Nanobody mutations against a RelE family toxin

The target is a type II toxin-antitoxin system RelE family toxin from an unclassified Microbacterium: MNWVTSFADSAWRDFDGLPPKIAQAIVEFTVHTLPENPLRMSKPLLEDFEGLQSARRGDYRVLFYLEEPNQLIVVRARHRRDAYRPPAPGMN

The starting nanobody, numbered sequentially along its chain, is: QVQLQESGGGLVQAGGSLRLSCAASGTISSIIIWGWYRQAPGKERELVASIFSSGSTYYADSVKGRFTISRDNAKNTVYLQMNSLKPEDTAVYYCAVYAFLSGSGSSLYVYWGQGTQVTVSS

Predicted structure:
Amino acid sequence: MNWVTSFADSAWRDFDGLPPKIAQAIVEFTVHTLPENPLRMSKPLLEDFEGLQSARRGDYRVLFYLEEPNQLIVVRARHRRDAYRPPAPGMN
Amino acid sequence: QVQLQESGGGLVQAGGSLRLSCAASGTISSIIIWGWYRQAPGKERELVASIFSSGSTYYADSVKGRFTISRDNAKNTVYLQMNSLKPEDTAVYYCAVYAFLSGSGSSLYVYWGQGTQVTVSS
Repeated sequence: MNWVTSFADSAWRDFDGLPPKIAQAIVEFTVHTLPENPLRMSKPLLEDFEGLQSARRGDYRVLFYLEEPNQLIVVRARHRRDAYRPPAPGMN
Repeated sequence: QVQLQESGGGLVQAGGSLRLSCAASGTISSIIIWGWYRQAPGKERELVASIFSSGSTYYADSVKGRFTISRDNAKNTVYLQMNSLKPEDTAVYYCAVYAFLSGSGSSLYVYWGQGTQVTVSS
């Protein structure tokens, strides 16, 4: 499966708050690495975050979901201390 | 598709300067990140500098204070001004862009240039 990465507006807003080095590293991770095997590189979230996957990149977390046939949609990219802060980002 | 045309590489003496250019063309909706990478023989490719659509910049520690990234949005071109060059700056320099393509919606793609050689002699 060849996943294609997309970013929701919520993810772009998160990027504005990241140091440039970290934002660069997360974009490279989500575009180049994560699509190779997204479910293997992440864990499913529960409860308020149900339907989202969380992948780790250092101290940061990337929240995403998969939409058939081939879309990987990033919805959050935050430091681990804030990554699971309610409310959960939207999915559509 | 997106094509990147790099220029400005060459041979220069230590302490000298070069200015690299990278022009993007093709079916582009918007470029979000311009990056300059380099790869010396036997080493992994490394990020040297990047500039975001917001204007925020990043520099590797090894080039901070000597290199400056800038862009000209009207020309879809990014520049890397390299001053006080050292032999350890010798590498092939690659331009990369992360961009939305026209008609692709929110999907972000990465495109690489072919590379331009920079050689800094003692």

Every structure and binding effect described here is a computational prediction, not a measurement.

Problem: In round 1, what would you expect the binder's CDR3 mutations Tyr98→Leu and Phe100→Gln to do to binding, if anything?

Solution: Probably weaken it. Tyr98 lies against the target's Val27 and Val31 and hydrogen-bonds to its His32, while Phe100 meets its Trp12. With both rings gone, the variant cannot be placed reliably, and either loss could be responsible. The starting design remains the template, meaning the best design so far.

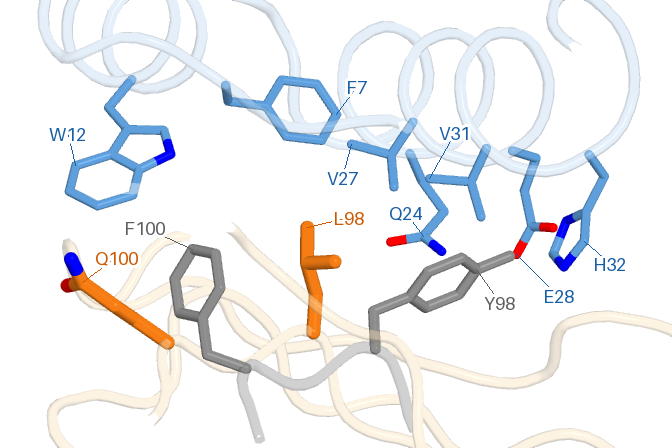
Tyr98→Leu and Phe100→Gln near the target's Trp12, Val27, Val31 and His32, with old side chains gray, new ones orange and target residues blue. Each close-up shows one of several predicted models, with close polar atoms joined by dashes; the discussion ignores those that don't recur across predictions.

Problem: In round 2, does Ile33→Thr in CDR1 sacrifice binding strength?

Solution: Yes, predicted strength drops. Ile33 rests on the target's Val27, whereas the threonine variant has no dependable placement. A smaller, more polar side chain probably covers this hydrophobic spot less well.

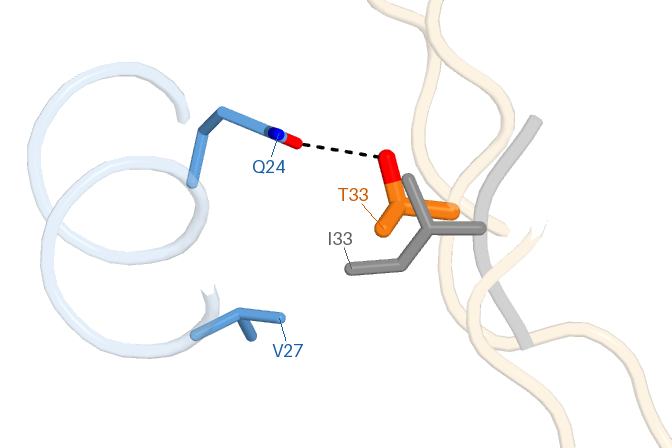
Ile33→Thr beside the target's Gln24 and Val27.

Problem: For round 3, classify the effect of Leu108→Val in CDR3 on binding as increased, decreased or unchanged.

Solution: Essentially unchanged, by prediction. Both residues touch the target's Phe7 and Trp12 and form a backbone-to-backbone hydrogen bond with Thr5 on a target strand. A shorter hydrophobic side chain seems adequate, but the template keeps leucine.

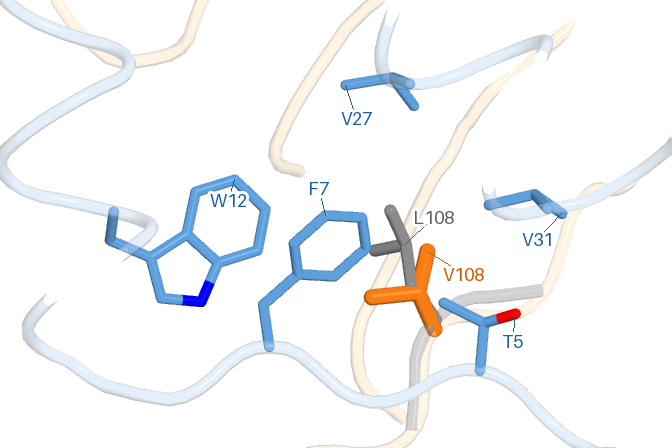
Leu108→Val with the target's Thr5, Phe7 and Trp12.

Problem: Should we worry that round 4's Ser106→Gly and Ser107→Gly in CDR3 might wreck binding?

Solution: No, they are predicted to enhance it, and both enter the template. Ser107 gives up a hydrogen bond to the target's Ser6, and the glycines only graze that strand. Elsewhere, the binder's Phe52, Tyr98 and Leu108 gain packing against the target's Phe15, His32 and Val31, respectively. A more flexible loop may let the binder settle better, though neither glycine can be credited separately.

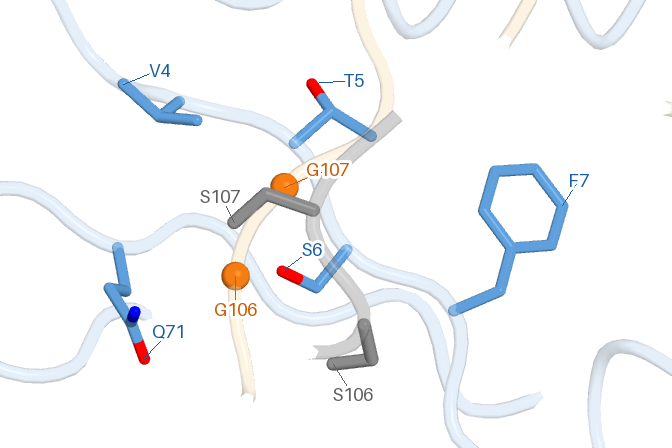
Ser106→Gly and Ser107→Gly along the target's Val4, Thr5, Ser6 and Phe7.

Problem: How would you expect Tyr98→Trp to affect binding in round 5?

Solution: It probably weakens it greatly. Tyrosine fits against the target's Val27, Val31 and His32, hydrogen-bonding to the last, while tryptophan leaves the complex uncertain. Being aromatic is apparently not enough: the double ring is bulkier and lacks the hydroxyl.

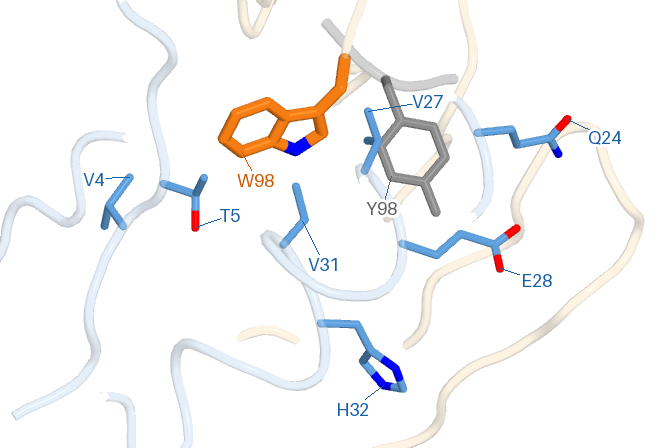
Tyr98→Trp facing the target's Val27, Val31 and His32.

Problem: Do Tyr98→Phe and Gly107→Pro cost binding strength in round 6?

Solution: Yes, the predicted cost is large, and no reliable arrangement emerges. Phenylalanine lacks the hydroxyl that can bond to the target's His32, and proline stiffens the loop beside its Val4 to Ser6. Either could explain the loss.

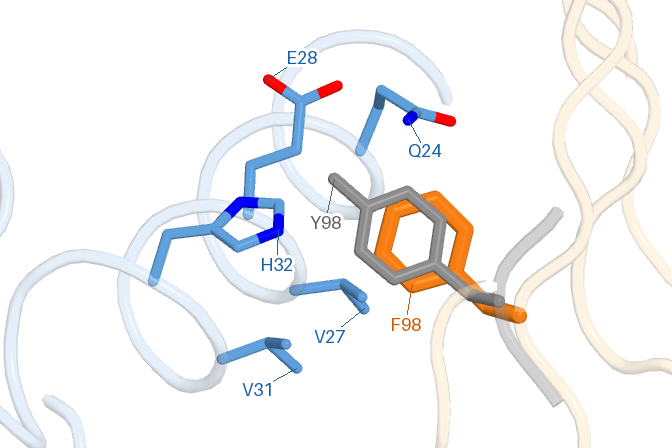
Tyr98→Phe near the target's Val27, Val31 and His32.

Problem: Round 7 pairs Tyr98→Phe with Phe100→Tyr. Is binding increased, decreased or unchanged?

Solution: Sharply decreased, in the prediction. The pair removes a hydroxyl near the target's His32 and adds one to the ring that meets its Trp12, leaving the binder's position unresolved. Suspicion grows that Tyr98's hydroxyl matters, but neither round isolates it.

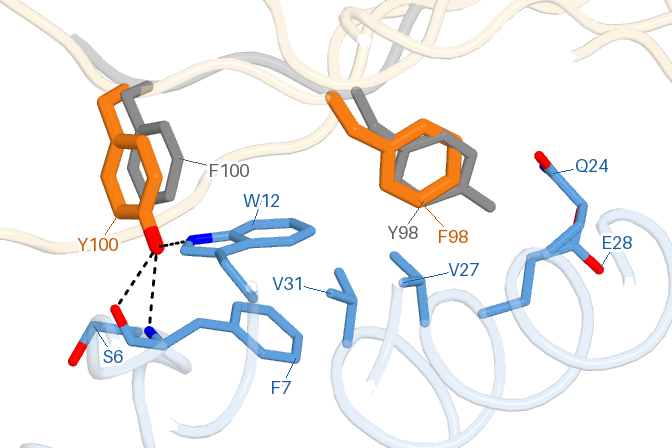
Tyr98→Phe and Phe100→Tyr with the target's Trp12, Val27 and Val31.

Problem: Is there reason to fear for binding with Val110→Phe, the CDR3 mutation of round 8?

Solution: No, binding is expected to improve, and Phe110 joins the template. Both side chains touch the target's His32, but a ring plausibly offers the imidazole a broader surface. The gain comes although the binder's Phe52 loses contact with the target's Phe15.

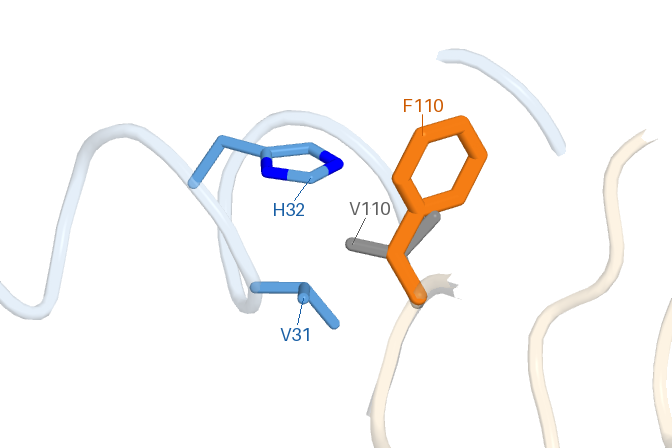
Val110→Phe next to the target's Val31 and His32.

Problem: What, if anything, would Thr57→Val and Tyr58→Phe in CDR2 do to binding in round 9?

Solution: Probably next to nothing. Position 57 only brushes the target's Pro20 before and after, and either ring at 58 lies against its Pro20 and Lys21. Both hydroxyls look dispensable, but the template stays as it is.

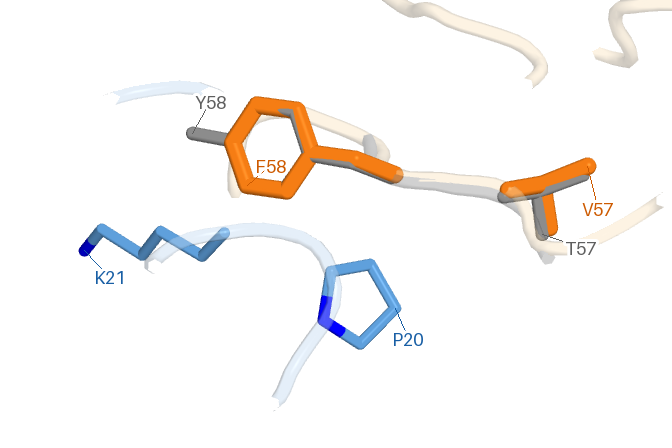
Thr57→Val and Tyr58→Phe by the target's Pro20 and Lys21.

Problem: Does round 10's Ile33→Arg give up binding strength?

Solution: Yes, a great deal of predicted strength is lost. Isoleucine's contact with the target's Val27 gives way to a complex that cannot be modelled with confidence. Together with the threonine result, this suggests that the site wants a nonpolar side chain.

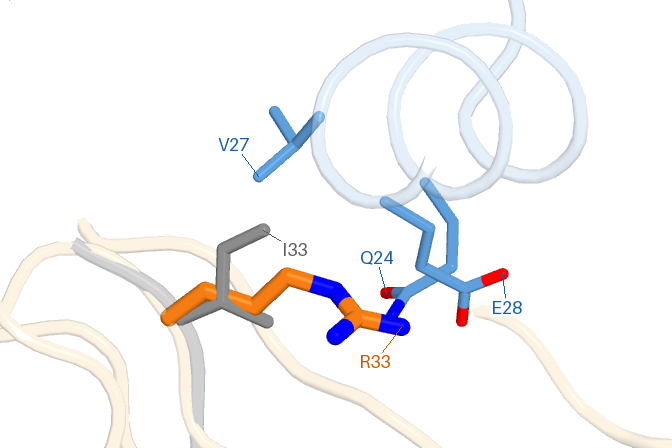
Ile33→Arg, laid onto the earlier design's pose, near the target's Gln24, Val27 and Glu28.

Problem: Classify binding after round 11's Gly107→Asp and Phe110→Met as increased, decreased or unchanged.

Solution: Predicted binding is greatly decreased, with no trustworthy placement. Aspartate puts a charge where glycine skims the target's Val4 to Ser6, and methionine replaces the ring against its His32. Both may undo earlier gains, and their effects cannot be separated.

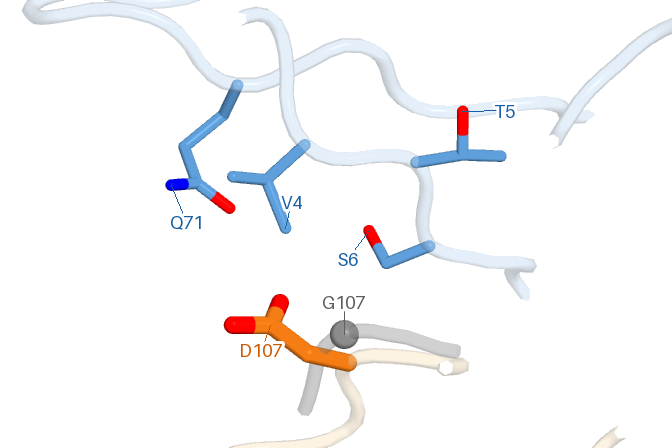
Gly107→Asp beside the target's Val4, Thr5 and Ser6.

Problem: Should Ser56→Val in CDR2 and Tyr98→Lys, in round 12, make us anxious about binding?

Solution: Yes, binding is predicted to worsen severely, and the interface becomes uncertain. Ser56 hardly reaches the target's Pro20, whereas Tyr98 now spans its Val27, Glu28, Val31 and His32. A flexible, charged lysine in place of that ring is the likelier cause, though the pairing leaves this unproven.

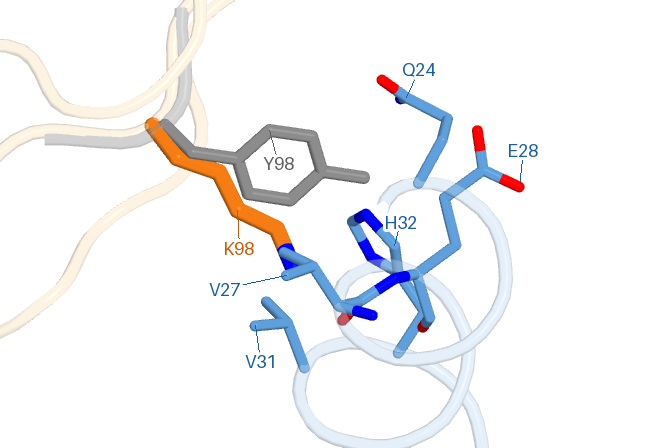
Tyr98→Lys, laid onto the earlier design's pose, with the target's Val27, Glu28, Val31 and His32.

Problem: What do you expect of binding after Ser50→Asn in CDR2, in round 13?

Solution: It is probably much weaker. Ser50 hydrogen-bonds to the target's Gln24, and the asparagine variant finds no convincing position. An amide can form hydrogen bonds too, but may be too large here, since the binder's Tyr37, Leu47 and Phe52 also gather around that glutamine.

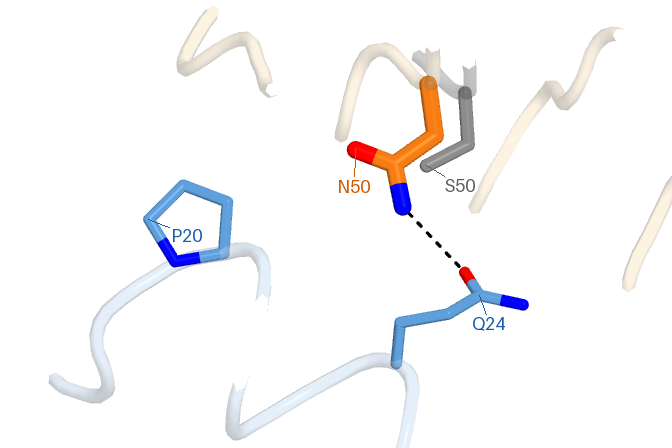
Ser50→Asn near the target's Pro20 and Gln24.

Problem: In round 14, is binding strength sacrificed by the binder's CDR1 mutation Ile32→Tyr?

Solution: No, predicted strength improves, and Tyr32 is carried into the template. Old and new side chains both lean on the target's Trp12. No new partner explains the gain, but a flat aromatic ring may suit the indole better than a branched chain does.

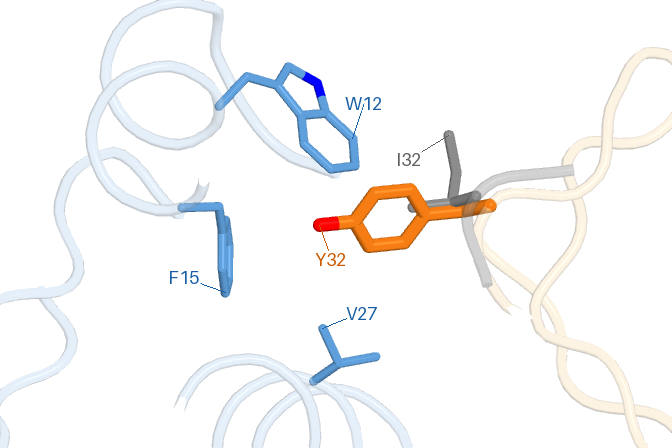
Ile32→Tyr with the target's Trp12, Phe15 and Val27.

Problem: Do round 15's Gly107→Asn and Leu108→Gln leave binding increased, decreased or unchanged?

Solution: Markedly decreased, as computed, with no secure fit. In the template, Gly107 skirts the target strand while Leu108 covers its Phe7 and bonds through the backbone to its Thr5. The amides may restrict the loop, spoil the hydrophobic contact, or both.

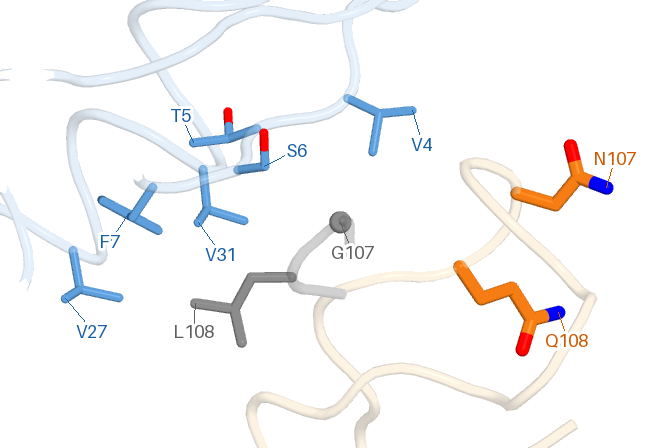
Gly107→Asn and Leu108→Gln, laid onto the earlier design's pose, along the target's Val4 to Phe7.

Problem: Need we worry about binding when round 16 gives the binder Tyr32→His and Leu108→Ser?

Solution: Yes, it is expected to be far worse, and the binder's placement is doubtful. Smaller, more polar side chains replace those covering the target's Trp12 and Phe7. Poorer burial of these aromatics is a plausible cause, though the share of each mutation is unknown.

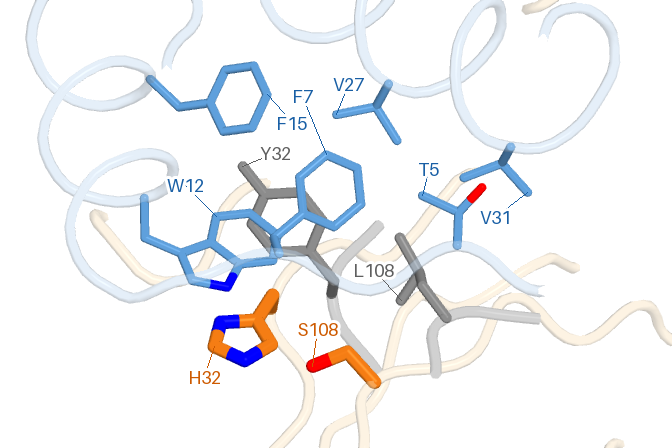
Tyr32→His and Leu108→Ser near the target's Thr5, Phe7 and Trp12.

Problem: What would the binder's Tyr32→Arg and Tyr98→Met do to binding in round 17?

Solution: Probably weaken it drastically. Flexible chains replace the ring on the target's Trp12 and the ring that hydrogen-bonds to its His32, and no clear complex results. Lost aromatic packing could account for this at either site.

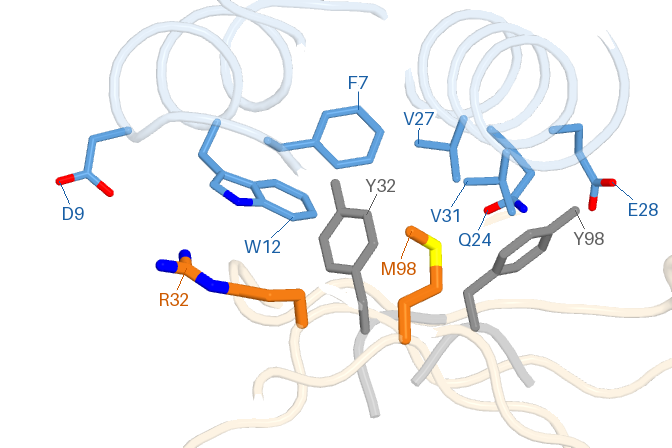
Tyr32→Arg and Tyr98→Met with the target's Trp12, Val27, Glu28 and Val31.

Problem: Does Leu108→Asn alone, in round 18, forfeit binding strength?

Solution: Yes, predicted strength falls steeply, and the variant cannot be positioned reliably. Asparagine resembles leucine in size and could in principle keep the backbone bond to the target's Thr5. Since valine was tolerated, a polar group against the target's Phe7 is the likely trouble.

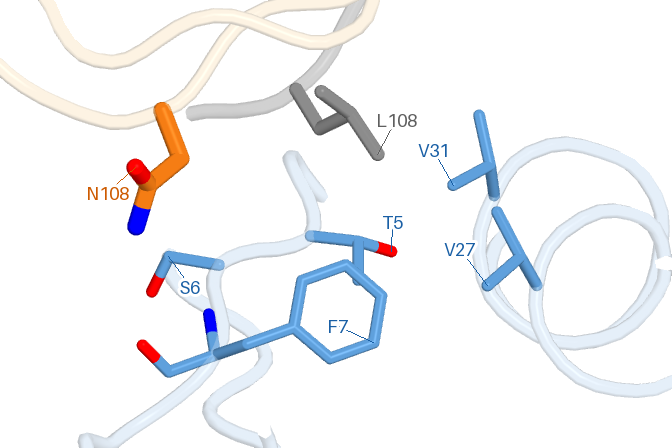
Leu108→Asn beside the target's Thr5, Ser6 and Phe7.

Problem: For round 19, classify the effect of Phe52→Tyr in CDR2 as increased, decreased or unchanged binding.

Solution: Greatly decreased, according to the prediction. Phenylalanine sits against the target's Pro20, Ala23 and Gln24. Tyrosine loses the Ala23 contact but keeps the others, adding hydrogen bonds to Gln24 and the Pro20 backbone. These contacts do not explain so large a drop, though burying a hydroxyl may cost more than its bonds repay.

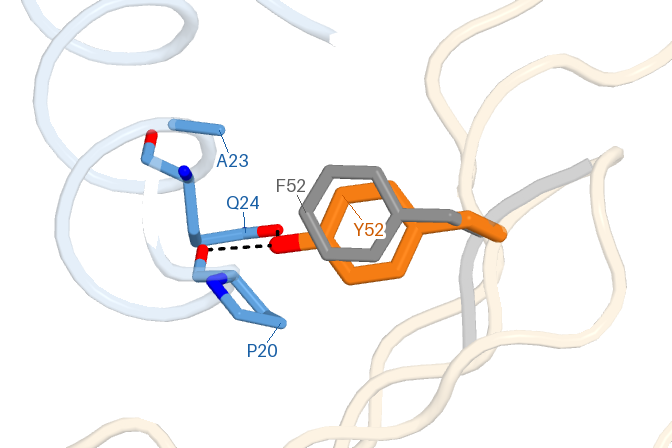
Phe52→Tyr against the target's Pro20, Ala23 and Gln24.

The best design overall is the round 14 template, carrying Ile32→Tyr, Ser106→Gly, Ser107→Gly and Val110→Phe. It has a confidently modelled interface and is predicted to bind far better than the starting design.

Its sequence is: QVQLQESGGGLVQAGGSLRLSCAASGTISSIYIWGWYRQAPGKERELVASIFSSGSTYYADSVKGRFTISRDNAKNTVYLQMNSLKPEDTAVYYCAVYAFLSGSGGGLYFYWGQGTQVTVSS

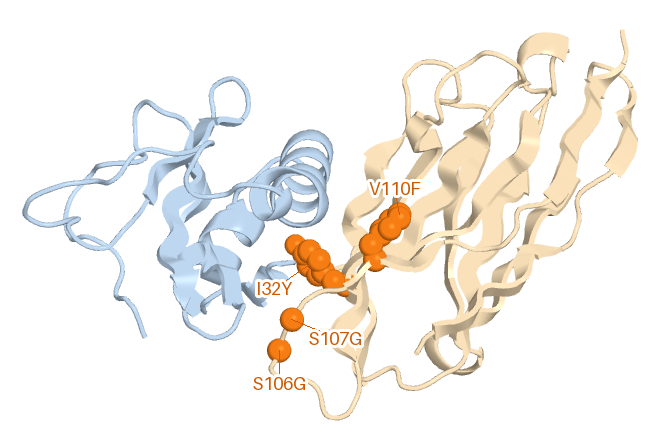
The final complex, with the target pale blue, the binder pale orange and side chains that differ from the start as orange spheres.

Against the target's helices, the predictions favor aromatic and nonpolar side chains. Binder Tyr32 and Phe100 meet the target's Trp12, binder Ile33 covers its Val27, and binder Phe110 meets its His32. Binder Tyr98 spans the target's Val27, Glu28, Val31 and His32, and every variant replacing it fares worse, although only tryptophan is tested alone. Around the target's Gln24, they favor the small Ser50 and the hydroxyl-free Phe52, alongside the untested framework residues Tyr37 and Leu47. Either tyrosine or phenylalanine seems to serve at binder position 58.

Along the target's strand, the predictions favor the glycine pair at binder positions 106 and 107, followed by leucine or valine at 108, whose backbone bonds to the target's Thr5. They argue against polar or charged residues at binder positions 33 and 108, extra bulk at 50 and 98, and a hydroxyl at 52. Fit appears to matter more here than adding hydrogen bonds.